# Mutating a nanobody against CutA

The target is the divalent-cation tolerance protein CutA from Pseudomonadota.

Target sequence: MESILIVTNLPDRERAMALAHRLIEERLAACVNVMADCTSVYHWQGKSETASEVPVLIKTLAQHYVRLEQLILSMHPYELPEIIAVPVTNGLPAYLRWIADETLVSDKK

Starting nanobody, numbered sequentially along the chain: EVQLVESGGGVVQPGRSLRLSCAASGFTFSDYFMHWVRQAPGKGLEWIGNINPYGKTDYNPSLKSLVTISRDDSTNTLYLQMNSLRAEDTAIYYCARGNGYDPRPGNIEALASWGKGTLVTVSS

A model of the two together, with the target as the first chain:
């Protein structure tokens, strides 16, 4: 079983917390970190743009990605939200087992 | 060809409610964020809100208590319910389709296709 870290950015803390709670309720994540605000800098239509966002880090298993992406898409206010997954190549064994234990609960009906 | 046709505008008394419709064709309506925007006489464009393919709405905070956006994917129709209308709600109301690639918060800069609008006049 492969652990992944998913990164998405929300426009404010209220929306970030709502997503975090929903991911935990659905057992799609073992832990969600709602971070402090960041400044995002990017190009849009030939211009440099900036925005204040709230990064959200999601610890889960690779097998949950498709369901997790769908949940994020259903709640996210952006038309093109950042949703990227990074493989966890190493970690504390007990912590990695905990991620699996919290997200492989088969009482998800 | 993408077509968006608004309807339901007209003259309405203050304090009344009005429901606008937007008939969509030429694209897979159910795949897109759909938006309502208005322009009062002599003013700039004001974003009202949107609804995503899953039915989640997001509104301009200043209008949130006055409007409700809904969609019917079976009829390719977008709706705007407006309540407790005031004279300052007199405007041309447009529906618009998102372009699916703007990472910014939901506002008007990413709107790709627009209807011609429907006039709402709130007058006693």
């Amino acid at each position: 079983m492969e652990s992944i870290l998913i990164v998405t950015n929300l426009p404010d803390r209220e929306r970030a917390m709502a997503l975090a709670h929903r991911l935990i309720e659905e057992r799609l994540a073992a832990c969600v970190n709602v971070m402090a605000d960041c400044t995002s800098v990017y190009h849009w239509q030939g211009k440099s743009e900036t925005a204040s966002e709230v990064p959200v880090l999601i610890k889960t298993l690779a097998q949950h990605y498709v369901r997790l992406e769908q949940l994020i898409l259903s709640m996210h206010p952006y038309e093109l939200p950042e949703i990227i997954a990074v493989p966890v190549t190493n970690g504390l064994p007990a912590y990695l087992r905990w991620i699996a234990d919290e997200t492989l609960v088969s009482d998800k009906k | 060809e993408v077509q968006l046709v608004e309807s339901g505008g007209g003259v309405v008394q203050p304090g009344r409610s009005l429901r606008l419709s937007c008939a969509a064709s030429g694209f897979t309506f159910s795949d897109y964020f759909m938006h309502w925007v208005r322009q009062a006489p002599g003013k700039g464009l004001e974003w009202i809100g949107n609804i995503n393919p899953y039915g989640k709405t997001d509104y301009n905070p200043s209008l949130k208590s006055l409007v409700t956006i809904s969609r019917d994917d079976s009829t390719n129709t977008l709706y705007l319910q407006m309540n407790s209308l005031r004279a300052e709600d007199t405007a041309i109301y447009y529906c618009a389709r998102g372009n699916g690639y703007d990472p910014r918060p939901g506002n008007i800069e990413a709107l790709a296709s627009w209807g011609k609008g429907t006039l709402v006049t709130v007058s006693s």

All structures and binding outcomes described here are computed predictions, not measurements.

1. P103M, in CDR3, is predicted to leave binding about the same as in the starting nanobody, our first template. The binder's Pro103 rests against Tyr42 and Trp44, two aromatic residues on a target strand. Methionine keeps Tyr42 but trades Trp44 for the target's Leu80, while the neighboring binder residues Asp102 and Arg104 lose some packing. Gains and losses may cancel, and the template stays as it is.

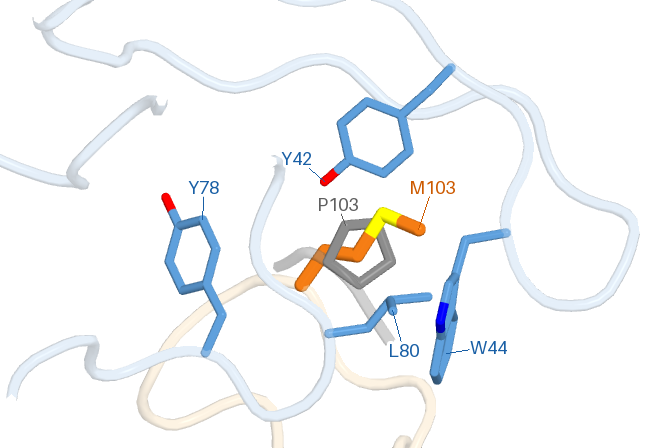
P103M, with the old side chain in gray, the new one in orange, and target residues Tyr42, Trp44, Tyr78 and Leu80 in blue. The close-ups each come from a single predicted structure, whose polar contacts are dashed; the description keeps to bonds found in a majority of the models.

2. D102L+R104W, both in CDR3, makes no appreciable difference to predicted binding. Leucine keeps the aspartate's contact with target Trp44 and adds backbone hydrogen bonds to target Glu79 and Leu80. Tryptophan gives up the arginine's salt bridge to target Glu49, but hydrogen-bonds to target Tyr42 and lies against Glu53 and Tyr78 beside it. These contacts plausibly make up for the lost charge pair. Neither mutation is kept.

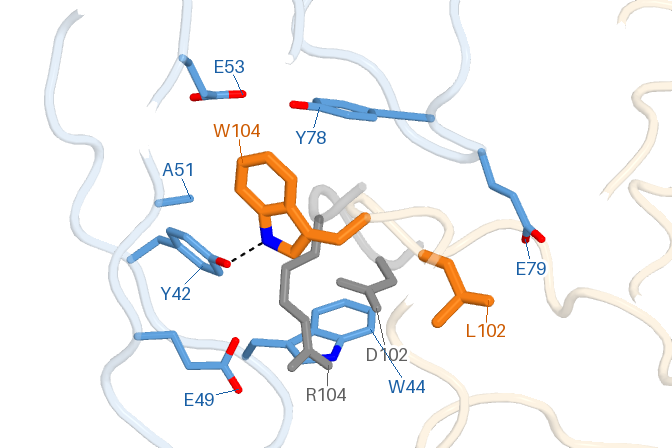
D102L+R104W among target residues including Tyr42, Trp44, Glu49, Glu53 and Tyr78.

3. With D102E+P105A in CDR3, predicted binding is again level with the template. The longer glutamate hydrogen-bonds to target Trp44, and its backbone pairs with that of target Glu79. However, alanine only grazes target Tyr78, where proline packed, and the binder's Arg104 comes away from target Tyr42. The template is unchanged.

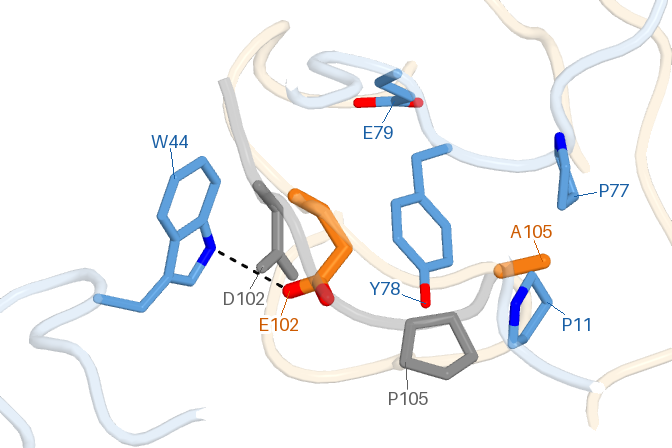
D102E+P105A near target residues Trp44, Pro77, Tyr78 and Glu79.

4. F33D+D102Y, spanning CDR1 and CDR3, is predicted to impair binding. In the template, Phe33 covers the target loop at Pro77, Tyr78 and Glu79, and Asp102 meets target Trp44. The variant cannot be placed reliably on the target, so its contacts are unknown. An aspartate near the acidic Glu79 could be repelled, but neither mutation can be blamed alone. The pair is dropped.

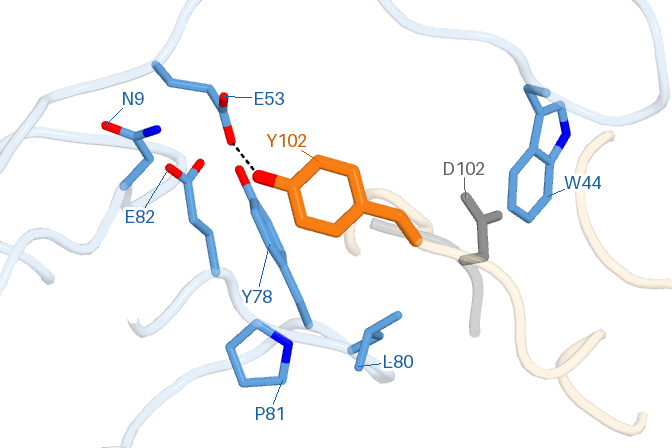
D102Y with target residues including Trp44, Glu53, Tyr78 and Leu80.

5. Combining CDR2 and CDR3 mutations in K56Q+G98H is also predicted to impair binding. The binder's Lys56 only brushes target Ser74 and Met75, and its Gly98 sits at the edge of target Glu79. No dependable bound structure emerges for the variant, which is discarded. Histidine may be too bulky for the glycine's place, though no contact shows this.

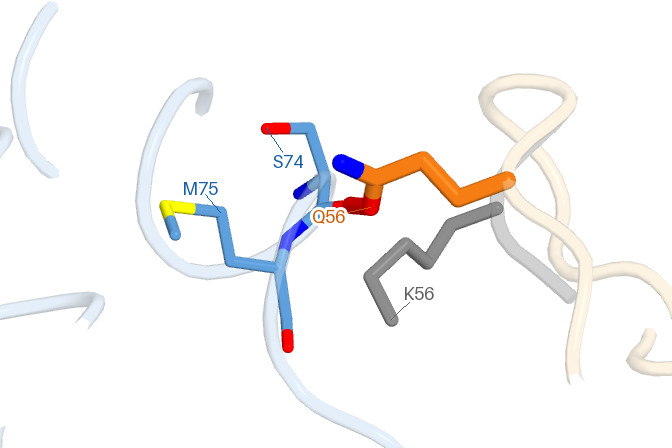
K56Q beside target residues Ser74 and Met75.

6. R104I, alone in CDR3, is predicted to impair binding and is not kept. The arginine lies along target Tyr42 and Trp44 and ends in a salt bridge to target Glu49. Isoleucine is shorter, branched and uncharged, so it probably cannot reproduce this combination. That inference rests on the old contacts, because the variant's placement is uncertain.

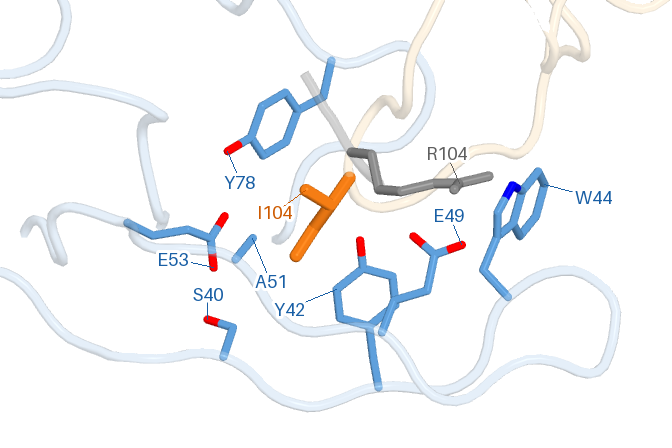
R104I among target residues including Tyr42, Trp44, Glu49 and Glu53.

7. Predicted binding holds steady with the CDR3 pair P105Y+E109I. Tyrosine loses the proline's packing against target Tyr78 and only skims target Pro77, while isoleucine loses the glutamate's faint contact with target Gln45. The hydrogen bond from binder Tyr54 to target Gln70 also disappears. These contacts seem dispensable here, but with no gain the template stands.

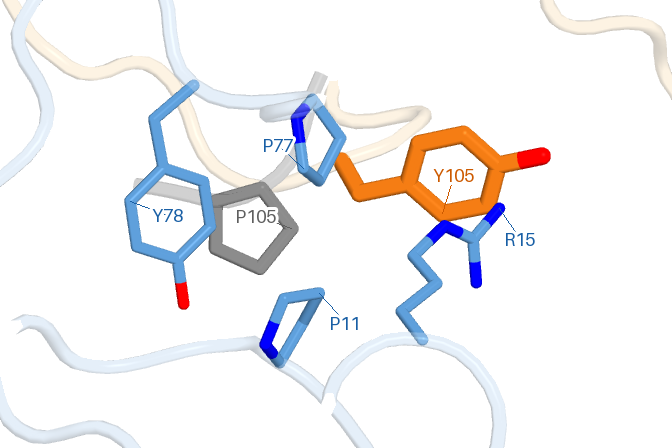
P105Y near target residues Pro11, Arg15, Pro77 and Tyr78.

8. F33L+D58L, in CDR1 and CDR2, is predicted to impair binding. The pair removes both the ring that covers target Pro77 to Glu79 and the aspartate that forms a salt bridge with Arg15 on a target helix. Leucine cannot pair with that charge, a plausible cost. With two mutations and no trustworthy model of the complex, the cause stays open, and the variant is set aside.

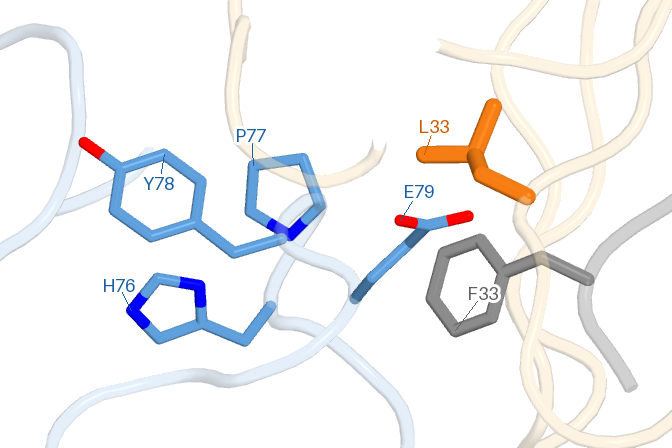
F33L beside target residues His76, Pro77, Tyr78 and Glu79.

9. D102Y+P105G, in CDR3, is predicted to improve binding. Tyrosine retains the packing against target Trp44, hydrogen-bonds to target Glu49 and pairs its backbone with that of target Leu80. Glycine largely lets go of target Tyr78. Meanwhile, the binder's Arg104 moves its salt bridge from target Glu49 to Glu53, and binder Asp58 gains packing against target Pro77. A neutral hydrogen-bond donor may suit this acidic patch better than aspartate, and glycine may let the loop rearrange, but their shares cannot be separated. This variant becomes the template.

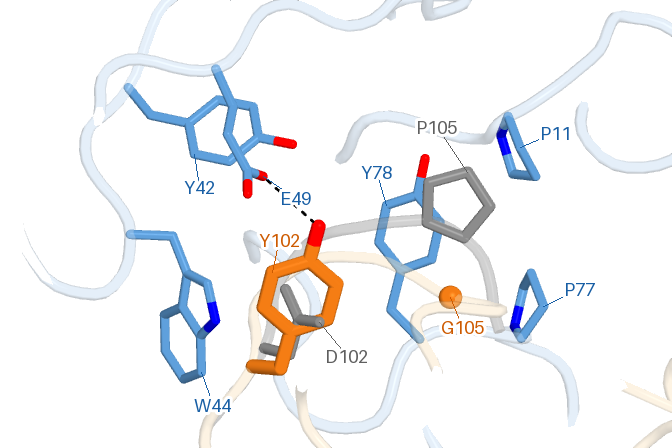
D102Y+P105G with target residues including Tyr42, Trp44, Glu49 and Tyr78.

10. I108V trims one carbon from a CDR3 side chain and is predicted to impair binding. Neither residue makes a lasting contact with the target, though binder Asp58 loses its packing against target Pro77. The effect may be indirect, since contacts at position 108 do not explain it. Isoleucine stays.

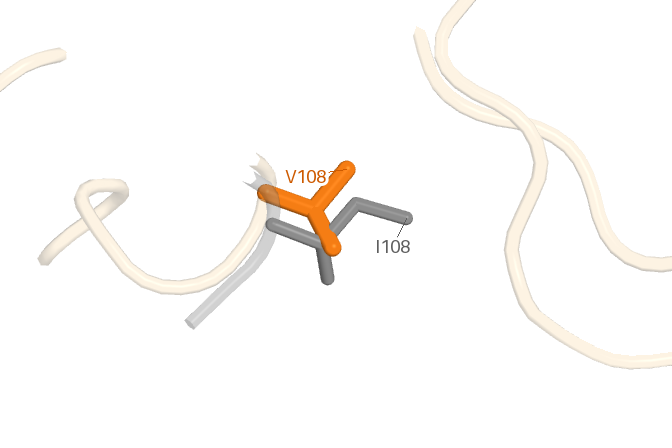
I108V, with no target residue close enough to be drawn.

11. H35N+K56L, in CDR1 and CDR2, is predicted to improve binding. Asparagine gives up the histidine's hydrogen bond to target Glu79 and makes no stable contact of its own. Where lysine only brushed the target, leucine settles against Met75, His76 and Pro77, at the point where a target helix runs into a loop. This nonpolar packing is an appealing explanation, although the pair does not isolate it. Both mutations enter the template.

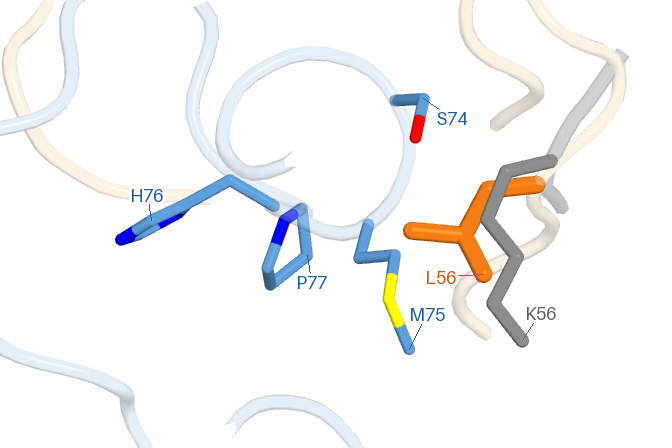
K56L beside target residues Ser74, Met75, His76 and Pro77.

12. I108V, repeated on the new template, leaves predicted binding essentially unchanged. Position 108 still has no persistent target contact, and the backbone hydrogen bond between binder Tyr102 and target Leu80 is lost without evident cost. The mutation is not adopted, but comparison with variant 10 suggests that its effect depends on the surrounding sequence.

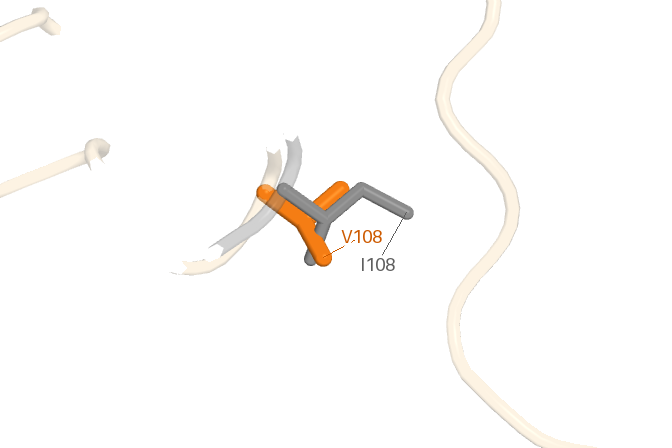
I108V in close-up, with no target residue near enough to appear.

13. Y54E+R104L, in CDR2 and CDR3, is predicted to impair binding severely. The binder's Tyr54 hydrogen-bonds to Gln70 and lies against Leu73 and Ser74 on a target helix, whereas glutamate keeps only Ser74. Leucine preserves the arginine's packing against target Tyr42, Glu53 and Tyr78, but loses the salt bridge to Glu53. Both mutations also make the binder more negative, which probably suits this glutamate-rich site poorly. Neither is kept.

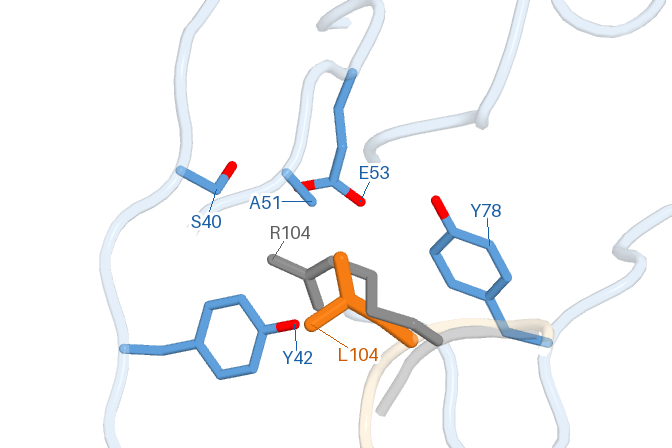
R104L among target residues Ser40, Tyr42, Ala51, Glu53 and Tyr78.

14. The single CDR2 mutation L56N is predicted to impair binding. Asparagine is close to leucine in size but polar, and it exchanges the packing against target Met75, His76 and Pro77 for glancing contact with Ser74 and Met75. Lysine behaved similarly, which supports the inference that this spot favors a nonpolar side chain. The template keeps Leu56.

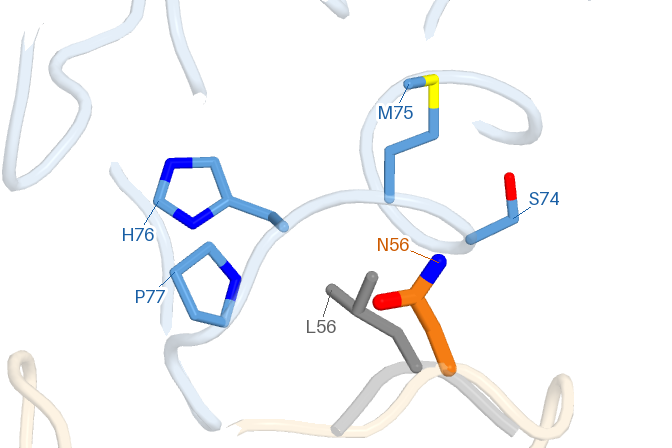
L56N next to target residues Ser74, Met75, His76 and Pro77.

15. Y54N, also in CDR2, is predicted to impair binding. Like glutamate in variant 13, asparagine touches target Ser74 but loses Leu73 and the hydrogen bond to Gln70. Because it is neutral, added charge cannot be the explanation here. The tyrosine's reach and broad ring seem to matter against this helix, and it is retained.

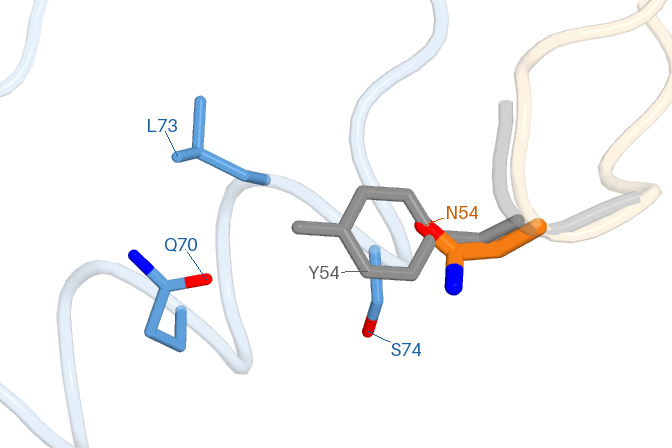
Y54N beside target residues Gln70, Leu73 and Ser74.

16. F33L, this time alone in CDR1, is predicted to improve binding. Leucine keeps contact with target Glu79 but not Pro77 or Tyr78, and the gains appear in CDR3. The binder's Tyr102 and Arg104 each add a backbone hydrogen bond to target Glu79, and its Ala110 meets target Trp44. The smaller side chain may give CDR3 room to settle. Leu33 joins the template, which suggests that the loss in variant 8 came from D58L or from the earlier sequence context.

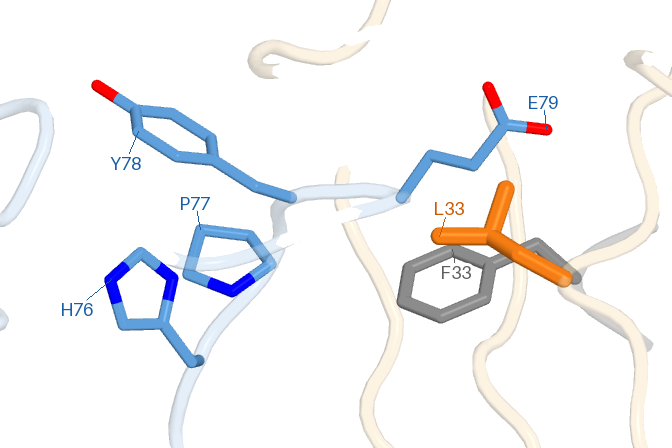
F33L with target residues His76, Pro77, Tyr78 and Glu79.

17. L33F+Y101F restores the CDR1 ring and removes a CDR3 hydroxyl, and is predicted to impair binding. The binder's Phe33 again covers target Pro77 to Glu79, and its Phe101 packs against target Trp44, which tyrosine only grazed. Yet the CDR3 contacts gained in variant 16 all vanish. This fits the idea that a ring at 33 hinders CDR3, though Y101F may contribute. The template stands.

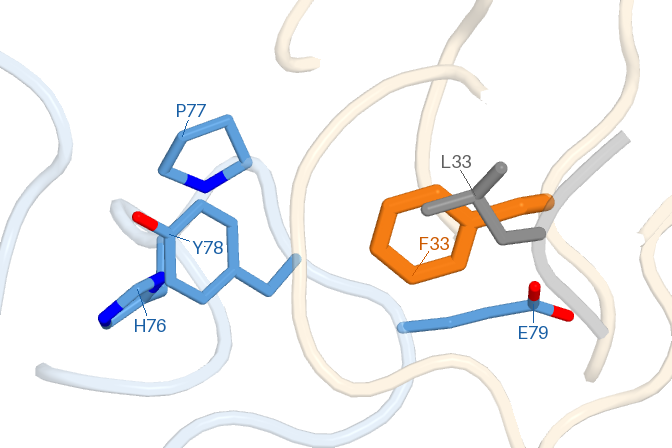
L33F next to target residues His76, Pro77, Tyr78 and Glu79.

18. In CDR3, Y102H is predicted to impair binding. Histidine keeps the packing against target Trp44 and the backbone hydrogen bonds to target Glu79 and Leu80. It loses the hydrogen bond to target Glu49, probably because it is too short, and binder Arg104 loses its backbone pairing with Glu79. A ring alone appears insufficient, so tyrosine stays.

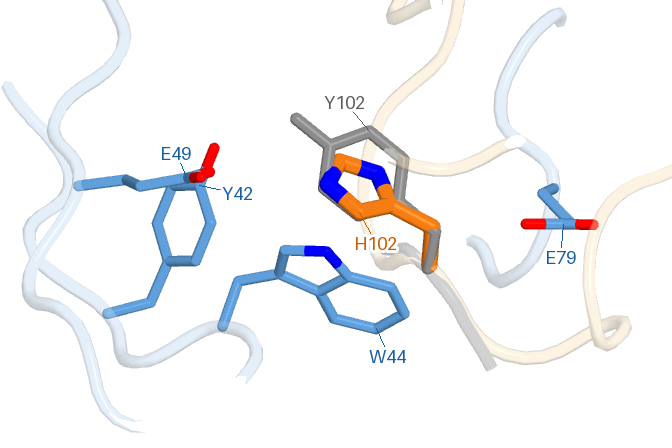
Y102H among target residues Tyr42, Trp44, Glu49 and Glu79.

19. G100N, in CDR3, is predicted to be neutral for binding. The glycine's backbone hydrogen bond to target Glu79 is lost, but the binder's Tyr101 forms one instead, which may compensate. Binder Arg104 also loses its packing against target Glu53. The mutation is not carried forward.

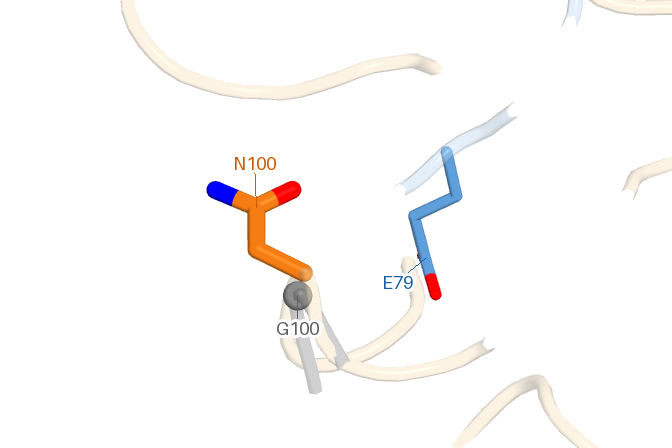
G100N beside target residue Glu79.

The best design overall is variant 16, which carries F33L+H35N+K56L+D102Y+P105G. Together these mutations are predicted to improve binding greatly over the starting nanobody, and the interface is modelled with confidence.

Final sequence: EVQLVESGGGVVQPGRSLRLSCAASGFTFSDYLMNWVRQAPGKGLEWIGNINPYGLTDYNPSLKSLVTISRDDSTNTLYLQMNSLRAEDTAIYYCARGNGYYPRGGNIEALASWGKGTLVTVSS

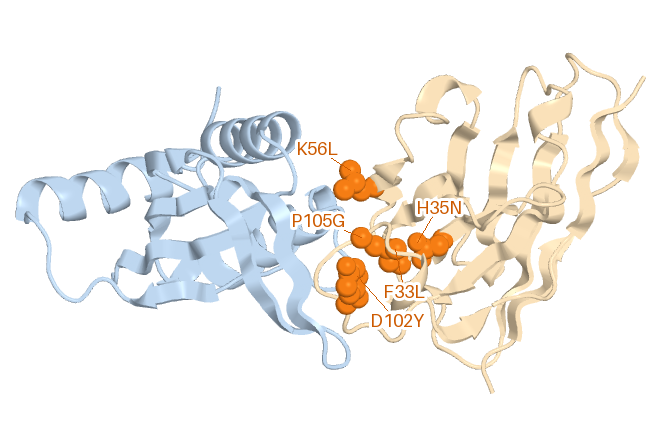
The whole final complex, with the target in pale blue, the binder in pale orange and the side chains that differ from the start as orange spheres.

Against CutA, the predictions favor a CDR3 that covers the target's Tyr42 and Trp44 while supplying partners for the nearby glutamates. Binder position 102 does best with tyrosine, whose ring meets target Trp44 and whose hydroxyl can reach target Glu49. Position 104 suits arginine, which combines packing with a salt bridge to target Glu53. Between them, Pro103 touches both target rings, though methionine is tolerated. The binder's backbone at 100, 102 and 104 hydrogen-bonds to the target loop at Glu79 and Leu80, an arrangement favored by leucine over phenylalanine at binder position 33, and possibly by glycine at 105.

In CDR2, the predictions favor tyrosine at 54 against target Leu73 and Ser74, and a nonpolar leucine at 56 against target Met75 to Pro77. The binder's Asp58 pairs with target Arg15 and seems worth keeping, although it is never mutated alone. The changes to avoid are short polar side chains at binder positions 54 and 56, histidine in place of Tyr102, and branched aliphatic residues at 104. Acidic residues at 33 or 54 are also suspect, on the evidence of paired mutations only.